# Exploring a nanobody interface with a STAS/SEC14 protein

The starting design is a nanobody that rests all three CDR loops on its target, a STAS/SEC14 domain-containing protein from Cytophagales. Every structure and outcome here comes from computation, not measurement.

Target: MTHYPKECLKDVKVYFEIEAAADNDWITVHWQGFQKIERSKAGMLKELEVIKATGRTKVLNYNTAIKGPYPVGIDKWIAEEWLPKAASLGLKHAATIVSSNIFASLSAEQTEMAFDGGITYKNFEDEGAAIRWLSSV

Starting nanobody: QVKLQESGGGLVQPGGSLRLSCASSVPIFIFNRMGWYRQAPGKQRELVAGITSLGRTKYADSVKGRFTISRDDAKNTVFLQMNSLTTEDTAVYYCNARSVLFGQVREYWGQGTQVTVSS

The predicted pose of the binder on its target:
């Protein structure tokens, strides 16, 4: 499986970290600190670069270290630009580990989403559950 | 910007029907749920109907069998078909959408559309 060495993005502090390690078949992403539209887009564009470079079809996001409110308006860009490109590059599954309070606010029917191009997205509270799911697909 | 715009409200006689629409300025498949809430004067806002991105629906007991929520992803629109209306259905109806991408909750609300059921 093609690897990708750990890479970080930062302004003052690291806000995004990505790696495709030898011991699994997904791309691991850690989001940290306050997220602005510019930071979120830069990290997501790096995800596309790593998907293309590795050919991996799975992403595991760790979002438990994000602070503050999420950037307003990024959902339009995700829907219109990022998701179509990710699908064309072969992304099939994305898992996101979220904090317990965010996860508790979701019903079971609201933890999974399916997008055009065959991408399945799931939110998880438990890291083990996320890893088991990504290993099973 | 994500915007939700309701339409289809108005005055209707008891026993009549209305169809509400909620148009989104972005593709609605990015919301893990959308739905309709209503608020009558002097009362708290209550859930009327919800629909998930996978098409699963939920209804308040007071509207089951009379109201139907649906979605048309090609039109970026969610609908509420309201049949057999009674004066108890009089309220402002609000569209709601919720996204959890990037692991944070974002909620969007429309401005509301008035439904009045009266003789």
């Amino acid at each position: 499986m093609t690897h990708y060495p750990k890479e970080c993005l930062k302004d003052v502090k690291v806000y995004f970290e990505i790696e495709a390690a030898a011991d699994n078949d997904w791309i691991t992403v850690h989001w940290q600190g306050f997220q602005k539209i510019e930071r979120s887009k830069a990290g997501m564009l790096k995800e596309l670069e790593v998907i293309k470079a590795t050919g991996r079809t799975k992403v595991l996001n760790y979002n438990t270290a994000i602070k503050g409110p999420y950037p307003v308006g990024i959902d339009k860009w995700i829907a219109e630009e990022w998701l179509p490109k990710a699908a064309s590059l072969g992304l099939k599954h994305a898992a996101t580990i979220v904090s317990s309070n965010i996860f508790a606010s979701l019903s079971a029917e609201q933890t999974e989403m399916a997008f055009d191009g065959g991408i399945t997205y799931k939110n998880f509270e438990d890291e083990g559950a996320a890893i088991r799911w990504l290993s099973s697909v | 910007q994500v915007k939700l715009q309701e339409s289809g409200g108005g005055l209707v006689q008891p026993g009549g029907s209305l169809r509400l629409s909620c148009a989104s300025s972005v593709p609605i498949f990015i919301f893990n749920r959308m739905g309709w809430y209503r608020q009558a004067p002097g009362k708290q806002r209550e859930l009327v109907a919800g629909i998930t991105s996978l098409g699963r629906t939920k209804y308040a007991d007071s509207v089951k069998g009379r109201f139907t929520i649906s979605r048309d992803d090609a039109k970026n629109t969610v609908f509420l078909q309201m049949n057999s209306l009674t004066t108890e259905d009089t309220a402002v109806y609000y569209c709601n959408a919720r996204s959890v991408l990037f692991g944070q909750v974002r909620e969007y609300w429309g401005q509301g559309t008035q439904v009045t059921v009266s003789s």

Numbering is sequential along each chain, not by an antibody scheme. CDR1 lies against the target helix bearing D75 and A79, CDR2 sits beside the target's E109 and E112, and CDR3 reaches toward its W31, Y70 and Y121.

Each step mutates the parent, the best nanobody so far, and only improvements carry forward. Mutated residues always belong to the binder, and the residues they touch to the target.

## Step 1

R98 hydrogen-bonds to S105, and L101 rests against Y121. What do R98I and L101A do?

Prediction: Binding is computed to be essentially unchanged, so the parent stays. Both new residues make only glancing contact, while binder S99 gains a hydrogen bond to target D75 that may offset the losses.

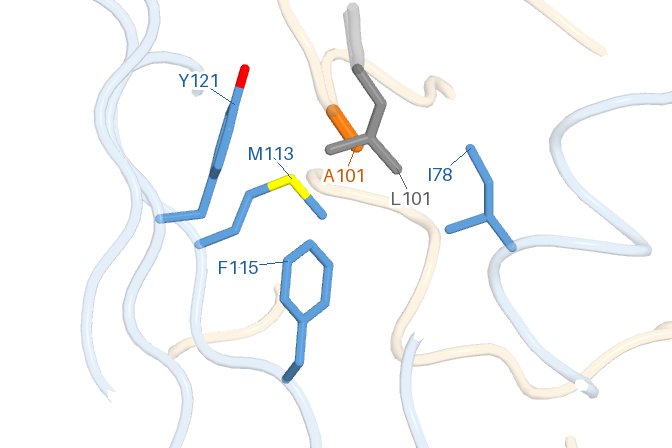
L101A near target I78, M113, F115 and Y121, with the old side chain gray, the new orange and the target's residues blue. Throughout, dashed lines are the polar contacts of just the one model drawn; only those that persist from model to model count as bonds in the text.

## Step 2

S99 grazes D75, while L101 contacts Y121. How do S99N and L101V fare?

Prediction: They are predicted to diminish binding, and no reliable pose emerges. Since alanine was tolerated at 101 in step 1, asparagine's extra bulk or valine's branching may be responsible.

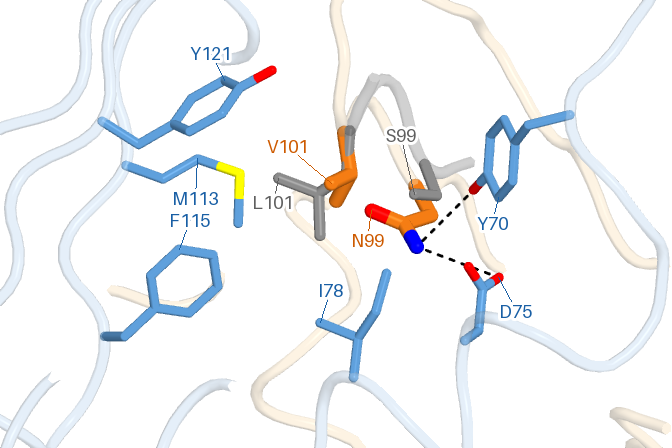
L101V and S99N near target Y70, D75 and Y121.

## Step 3

I30 lies against D75 and A79, and L54 against E112. What follows from I30F and L54R?

Prediction: The pair is computed to be neutral and is not kept. F30 adds contact with I78, and R54 forms a salt bridge with E112. Binder N32 loses its hydrogen bond to the target's Q110 backbone, perhaps cancelling the gains.

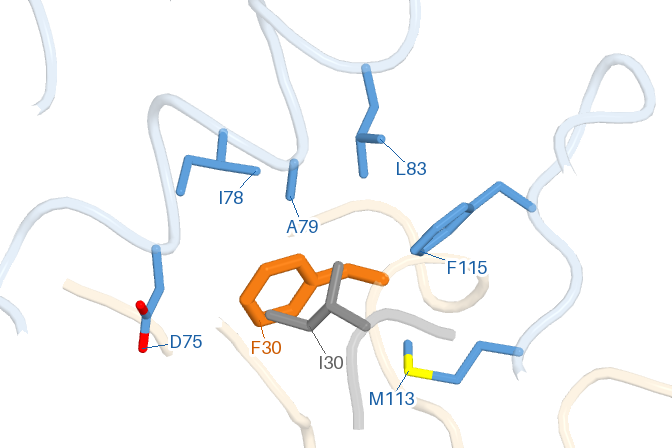
I30F near target D75, I78 and A79.

## Step 4

L54 touches E112, and G103 lightly brushes N63, V98 and I102. What about L54D with G103S?

Prediction: This is computed to be strongly unfavorable, with no dependable pose. Aspartate may be repelled by E112, and serine may not fit where glycine does.

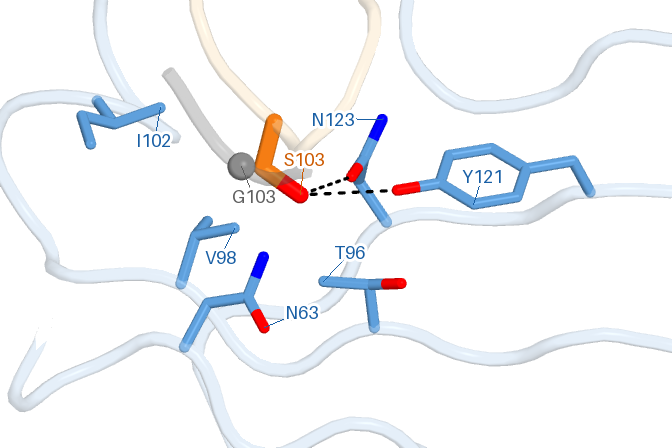
G103S near target N63, V98 and I102.

## Step 5

V26 contacts K76, while R106 lies on Y70 and forms a salt bridge with D75. How do V26Y and R106P compare?

Prediction: They are predicted to diminish binding greatly, leaving the nanobody's placement uncertain. Proline may distort the CDR3 backbone, or tyrosine may crowd K76.

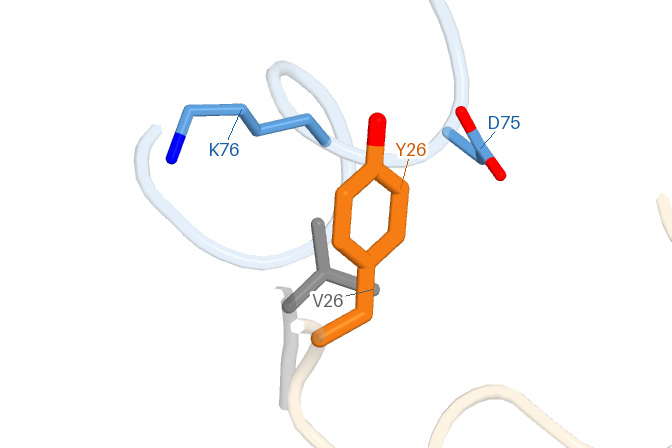
V26Y near target D75 and K76.

## Step 6

T52 touches E109, and F102 nestles among W31, M44, Y70, I74 and I78. What happens with T52Y and F102D?

Prediction: Modelled binding diminishes sharply, without a credible pose. Burying a charge in that hydrophobic pocket is probably costly, though T52Y may contribute.

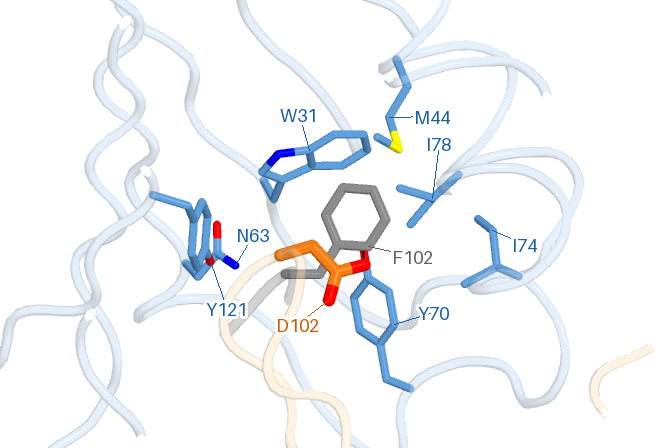
F102D near target W31, M44, Y70 and I78.

## Step 7

I30 contacts D75 and A79, and Q104 hydrogen-bonds to the backbone of G68 and Y70. What is the effect of I30W and Q104V?

Prediction: The combination is computed to be highly unfavorable, and its pose is unresolved. Tryptophan may be too large where phenylalanine was tolerated, or branched valine may strain CDR3.

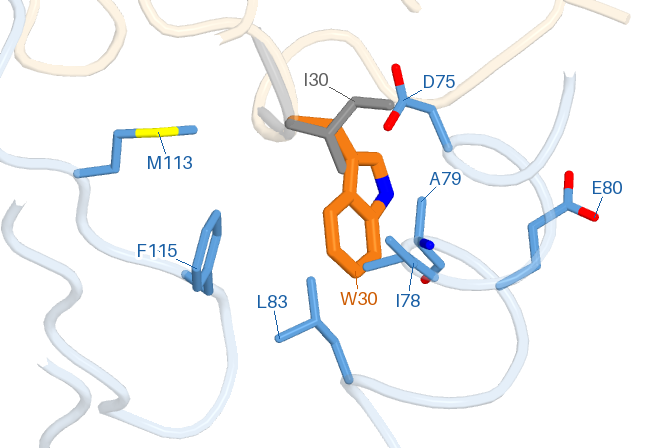
I30W laid onto the parent's pose, near target D75, A79 and F115.

## Step 8

V100 leans on L106, while F102 fills its pocket and makes a backbone hydrogen bond to N63. What comes of V100I and F102P?

Prediction: Binding is predicted to diminish severely, and no clear arrangement appears. Proline lacks both the aromatic ring and a backbone NH, making it the likelier cause.

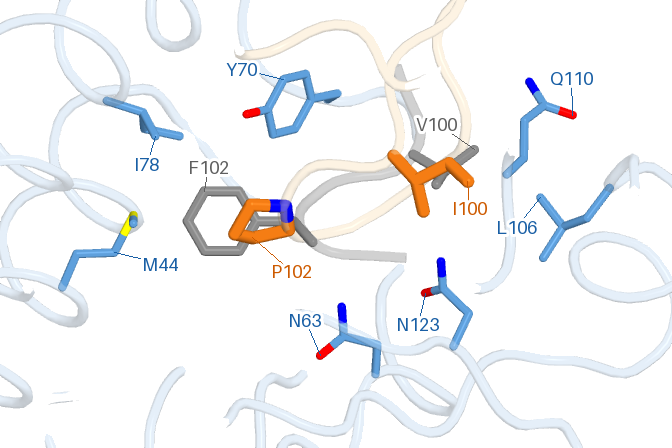
F102P and V100I near target M44, N63, Y70 and L106.

## Step 9

V26 sits against K76, and R98 hydrogen-bonds to S105. How does the design respond to V26D and R98N?

Prediction: The computed effect is very unfavorable, with no trustworthy pose. The parent's contacts do not explain this well: aspartate could suit a neighboring lysine, and R98 was replaceable in step 1.

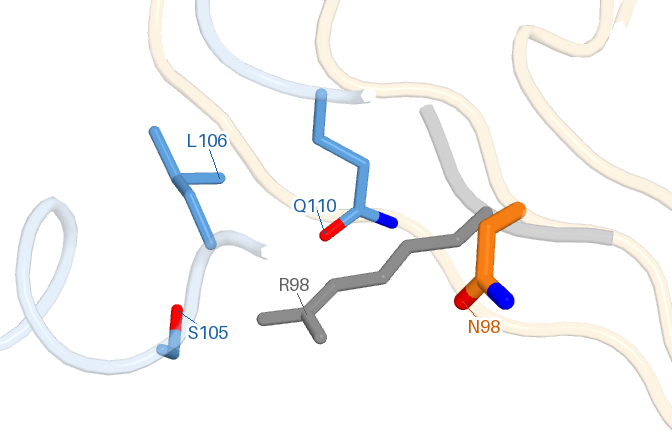
R98N near target S105, L106 and Q110.

## Step 10

F102 occupies the hydrophobic pocket, and G103 skims N63 and I102. What if they become valines, F102V and G103V?

Prediction: This is predicted to diminish binding markedly, and the pose is uncertain. Valine may be too short to fill the pocket at 102, yet too bulky at 103.

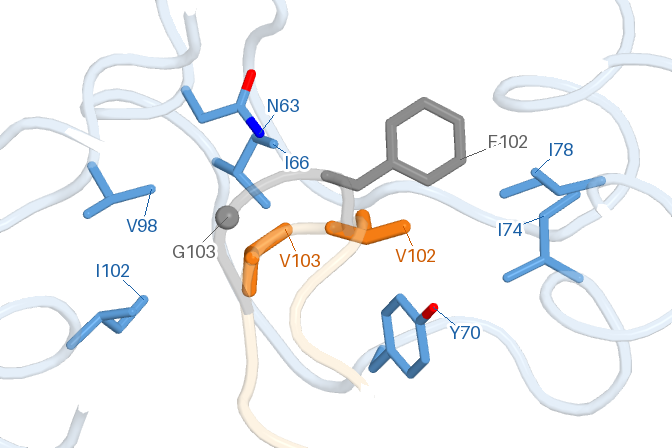
F102V and G103V near target N63, Y70, I78 and I102.

## Step 11

S99 just reaches D75, and V100 contacts L106. What do S99K and V100L bring?

Prediction: They are computed to be strongly unfavorable, yielding no reliable complex. Lysine could in principle pair with D75, but this stretch may lack room for larger side chains.

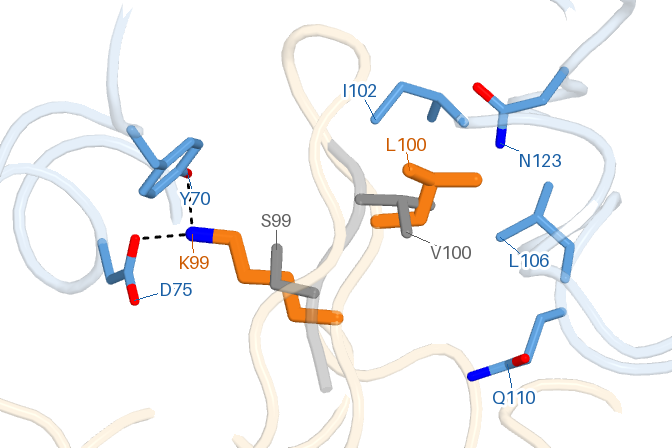
V100L and S99K near target Y70, D75 and L106.

## Step 12

P27 rests on A79 and E80, and T52 on E109. How do P27D and T52W perform?

Prediction: Binding is predicted to diminish, and placement is doubtful. Aspartate near E80 may bring charge repulsion, while tryptophan may crowd E109.

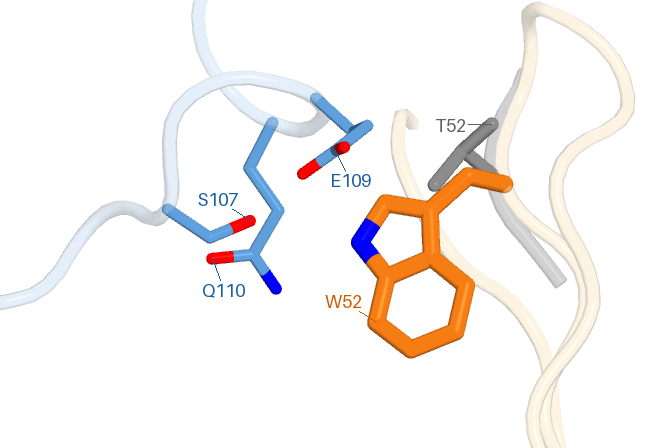
T52W near target S107, E109 and Q110.

## Step 13

S53 grazes E112, M113 and A114, and G103 lightly touches N63, V98 and I102. What results from S53K and G103Y?

Prediction: The pair is computed to be highly unfavorable, with no settled pose. Every pair replacing G103 has fared badly, suggesting a need for glycine's size or flexibility, although none isolates it.

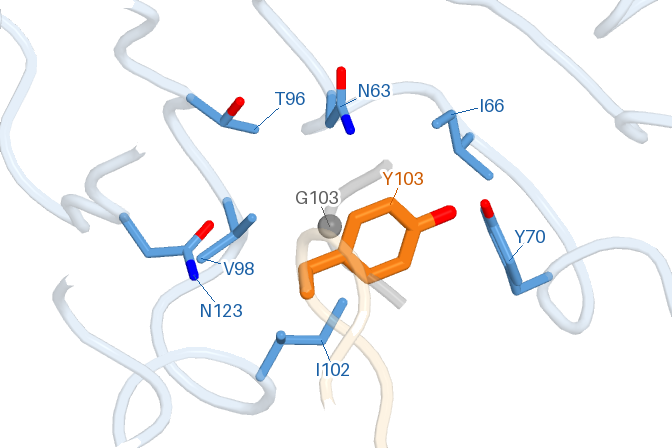
G103Y near target N63, V98 and I102.

## Step 14

V26 contacts K76, while N32 touches M113 and hydrogen-bonds to the Q110 backbone. Where do V26W and N32M lead?

Prediction: They are predicted to diminish binding and give no convincing pose. Methionine cannot donate asparagine's hydrogen bond, and tryptophan may fit poorly beside K76.

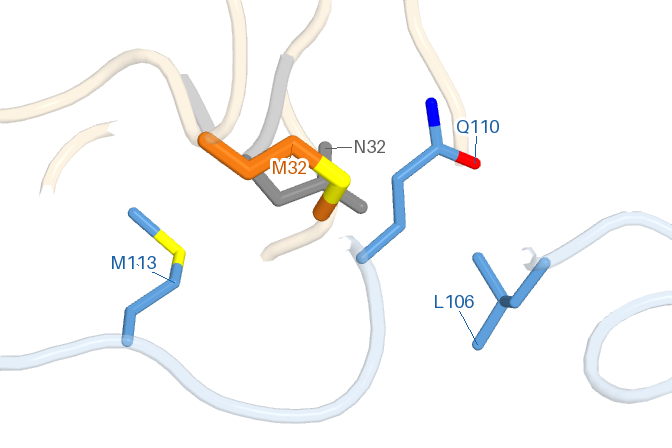
N32M near target L106, Q110 and M113.

## Step 15

R33 lies against Q110, and Q104 hydrogen-bonds to the backbone of G68 and Y70. What do R33N and Q104G do?

Prediction: Together they are predicted to boost binding, and this variant becomes the parent. N33 hydrogen-bonds to Q110, and binder N32 gains contact with target L106 and a hydrogen bond to N123. G104 gives up glutamine's hydrogen bonds and only brushes Y70 and I102. The smaller residues may let the loops seat better, but neither can be credited alone.

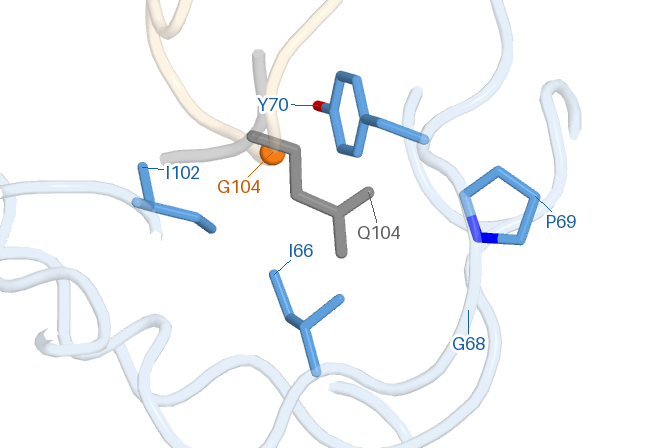
Q104G near target G68, Y70 and I102.

## Step 16

V105 contacts I102, while R106 touches Y70 and V72 and forms a salt bridge with D75. How do V105L and R106K fare?

Prediction: The pair is computed to be strongly favorable and joins the parent. L105 only grazes the target, and K106 stays on Y70 without the salt bridge. Binder S99 now hydrogen-bonds to target Y70 and D75, and binder F29 trades contact with target A79 for D116. A few other contacts are lost, so the benefit may come from the loops resettling as a whole.

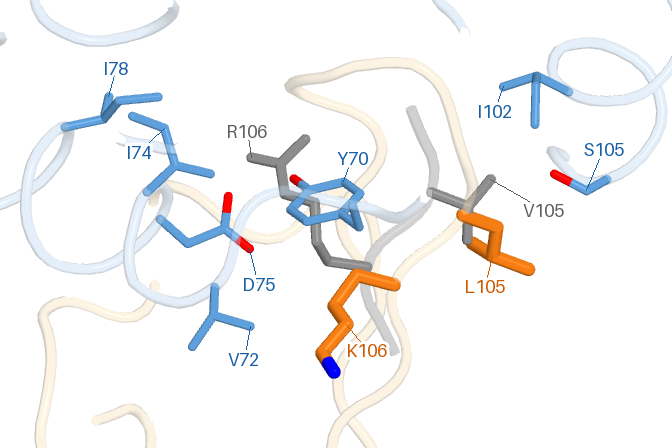
R106K and V105L near target Y70, D75 and I102.

## Step 17

I30 sits against D75, A79 and F115, and Y108 hydrogen-bonds to D75. What happens with I30E and Y108N?

Prediction: They are predicted to diminish binding greatly, with no dependable pose, so the parent stays. Glutamate brings negative charge to a largely nonpolar patch beside D75, and asparagine is probably too short to replace tyrosine's hydrogen bond.

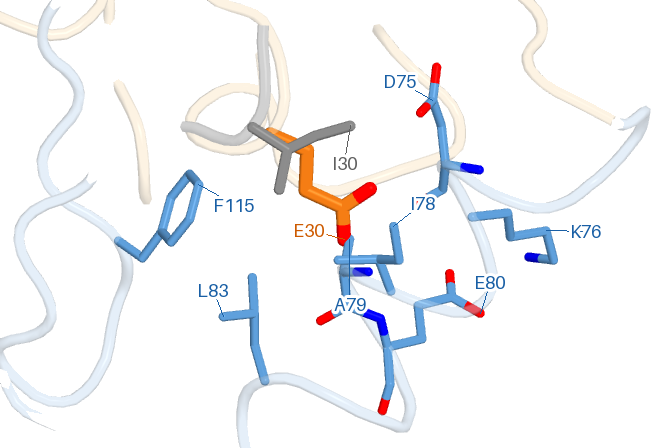
I30E laid onto the parent's pose, near target D75, A79 and F115.

## What this target wants

The best design comes from step 16 and carries R33N, Q104G, V105L and R106K. It is predicted to bind far better than the start, with a confidently modelled interface.

Final nanobody: QVKLQESGGGLVQPGGSLRLSCASSVPIFIFNNMGWYRQAPGKQRELVAGITSLGRTKYADSVKGRFTISRDDAKNTVFLQMNSLTTEDTAVYYCNARSVLFGGLKEYWGQGTQVTVSS

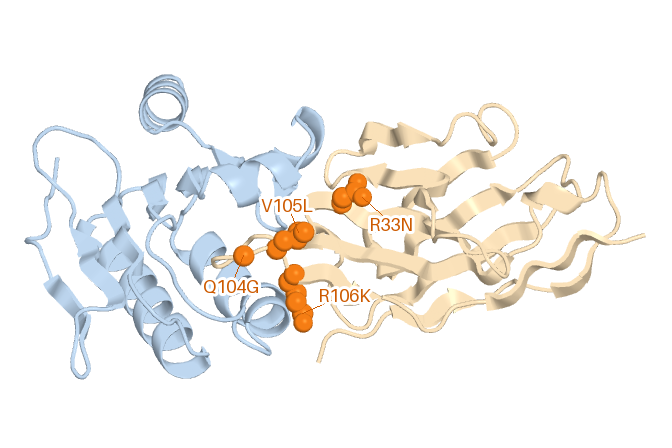
The final complex, with the target pale blue, the binder pale orange and side chains that differ from the start as orange spheres.

Because mutations came in pairs, preferences at single positions are inferences. In CDR3, the predictions favor an aromatic F102 in the pocket lined by target W31, M44 and I74, followed by glycines at 103 and 104, then L105 and K106. They also favor compact residues at 99 and 100, with the hydroxyls of binder S99 and Y108 meeting target D75.

In CDR1, they favor a hydrophobic residue at 30 against target A79 and F115, and short polar asparagines at 32 and 33 near target Q110.

The predictions argue against replacing binder F102 or G103, putting proline in CDR3, adding large aromatics at 26 or 52, or placing acidic residues at 27, 30 or 54, which face target E80, D75 and E112. Overall fit appears to matter more than any one salt bridge: a step that added one is computed to be neutral, while the most favorable step gave one up.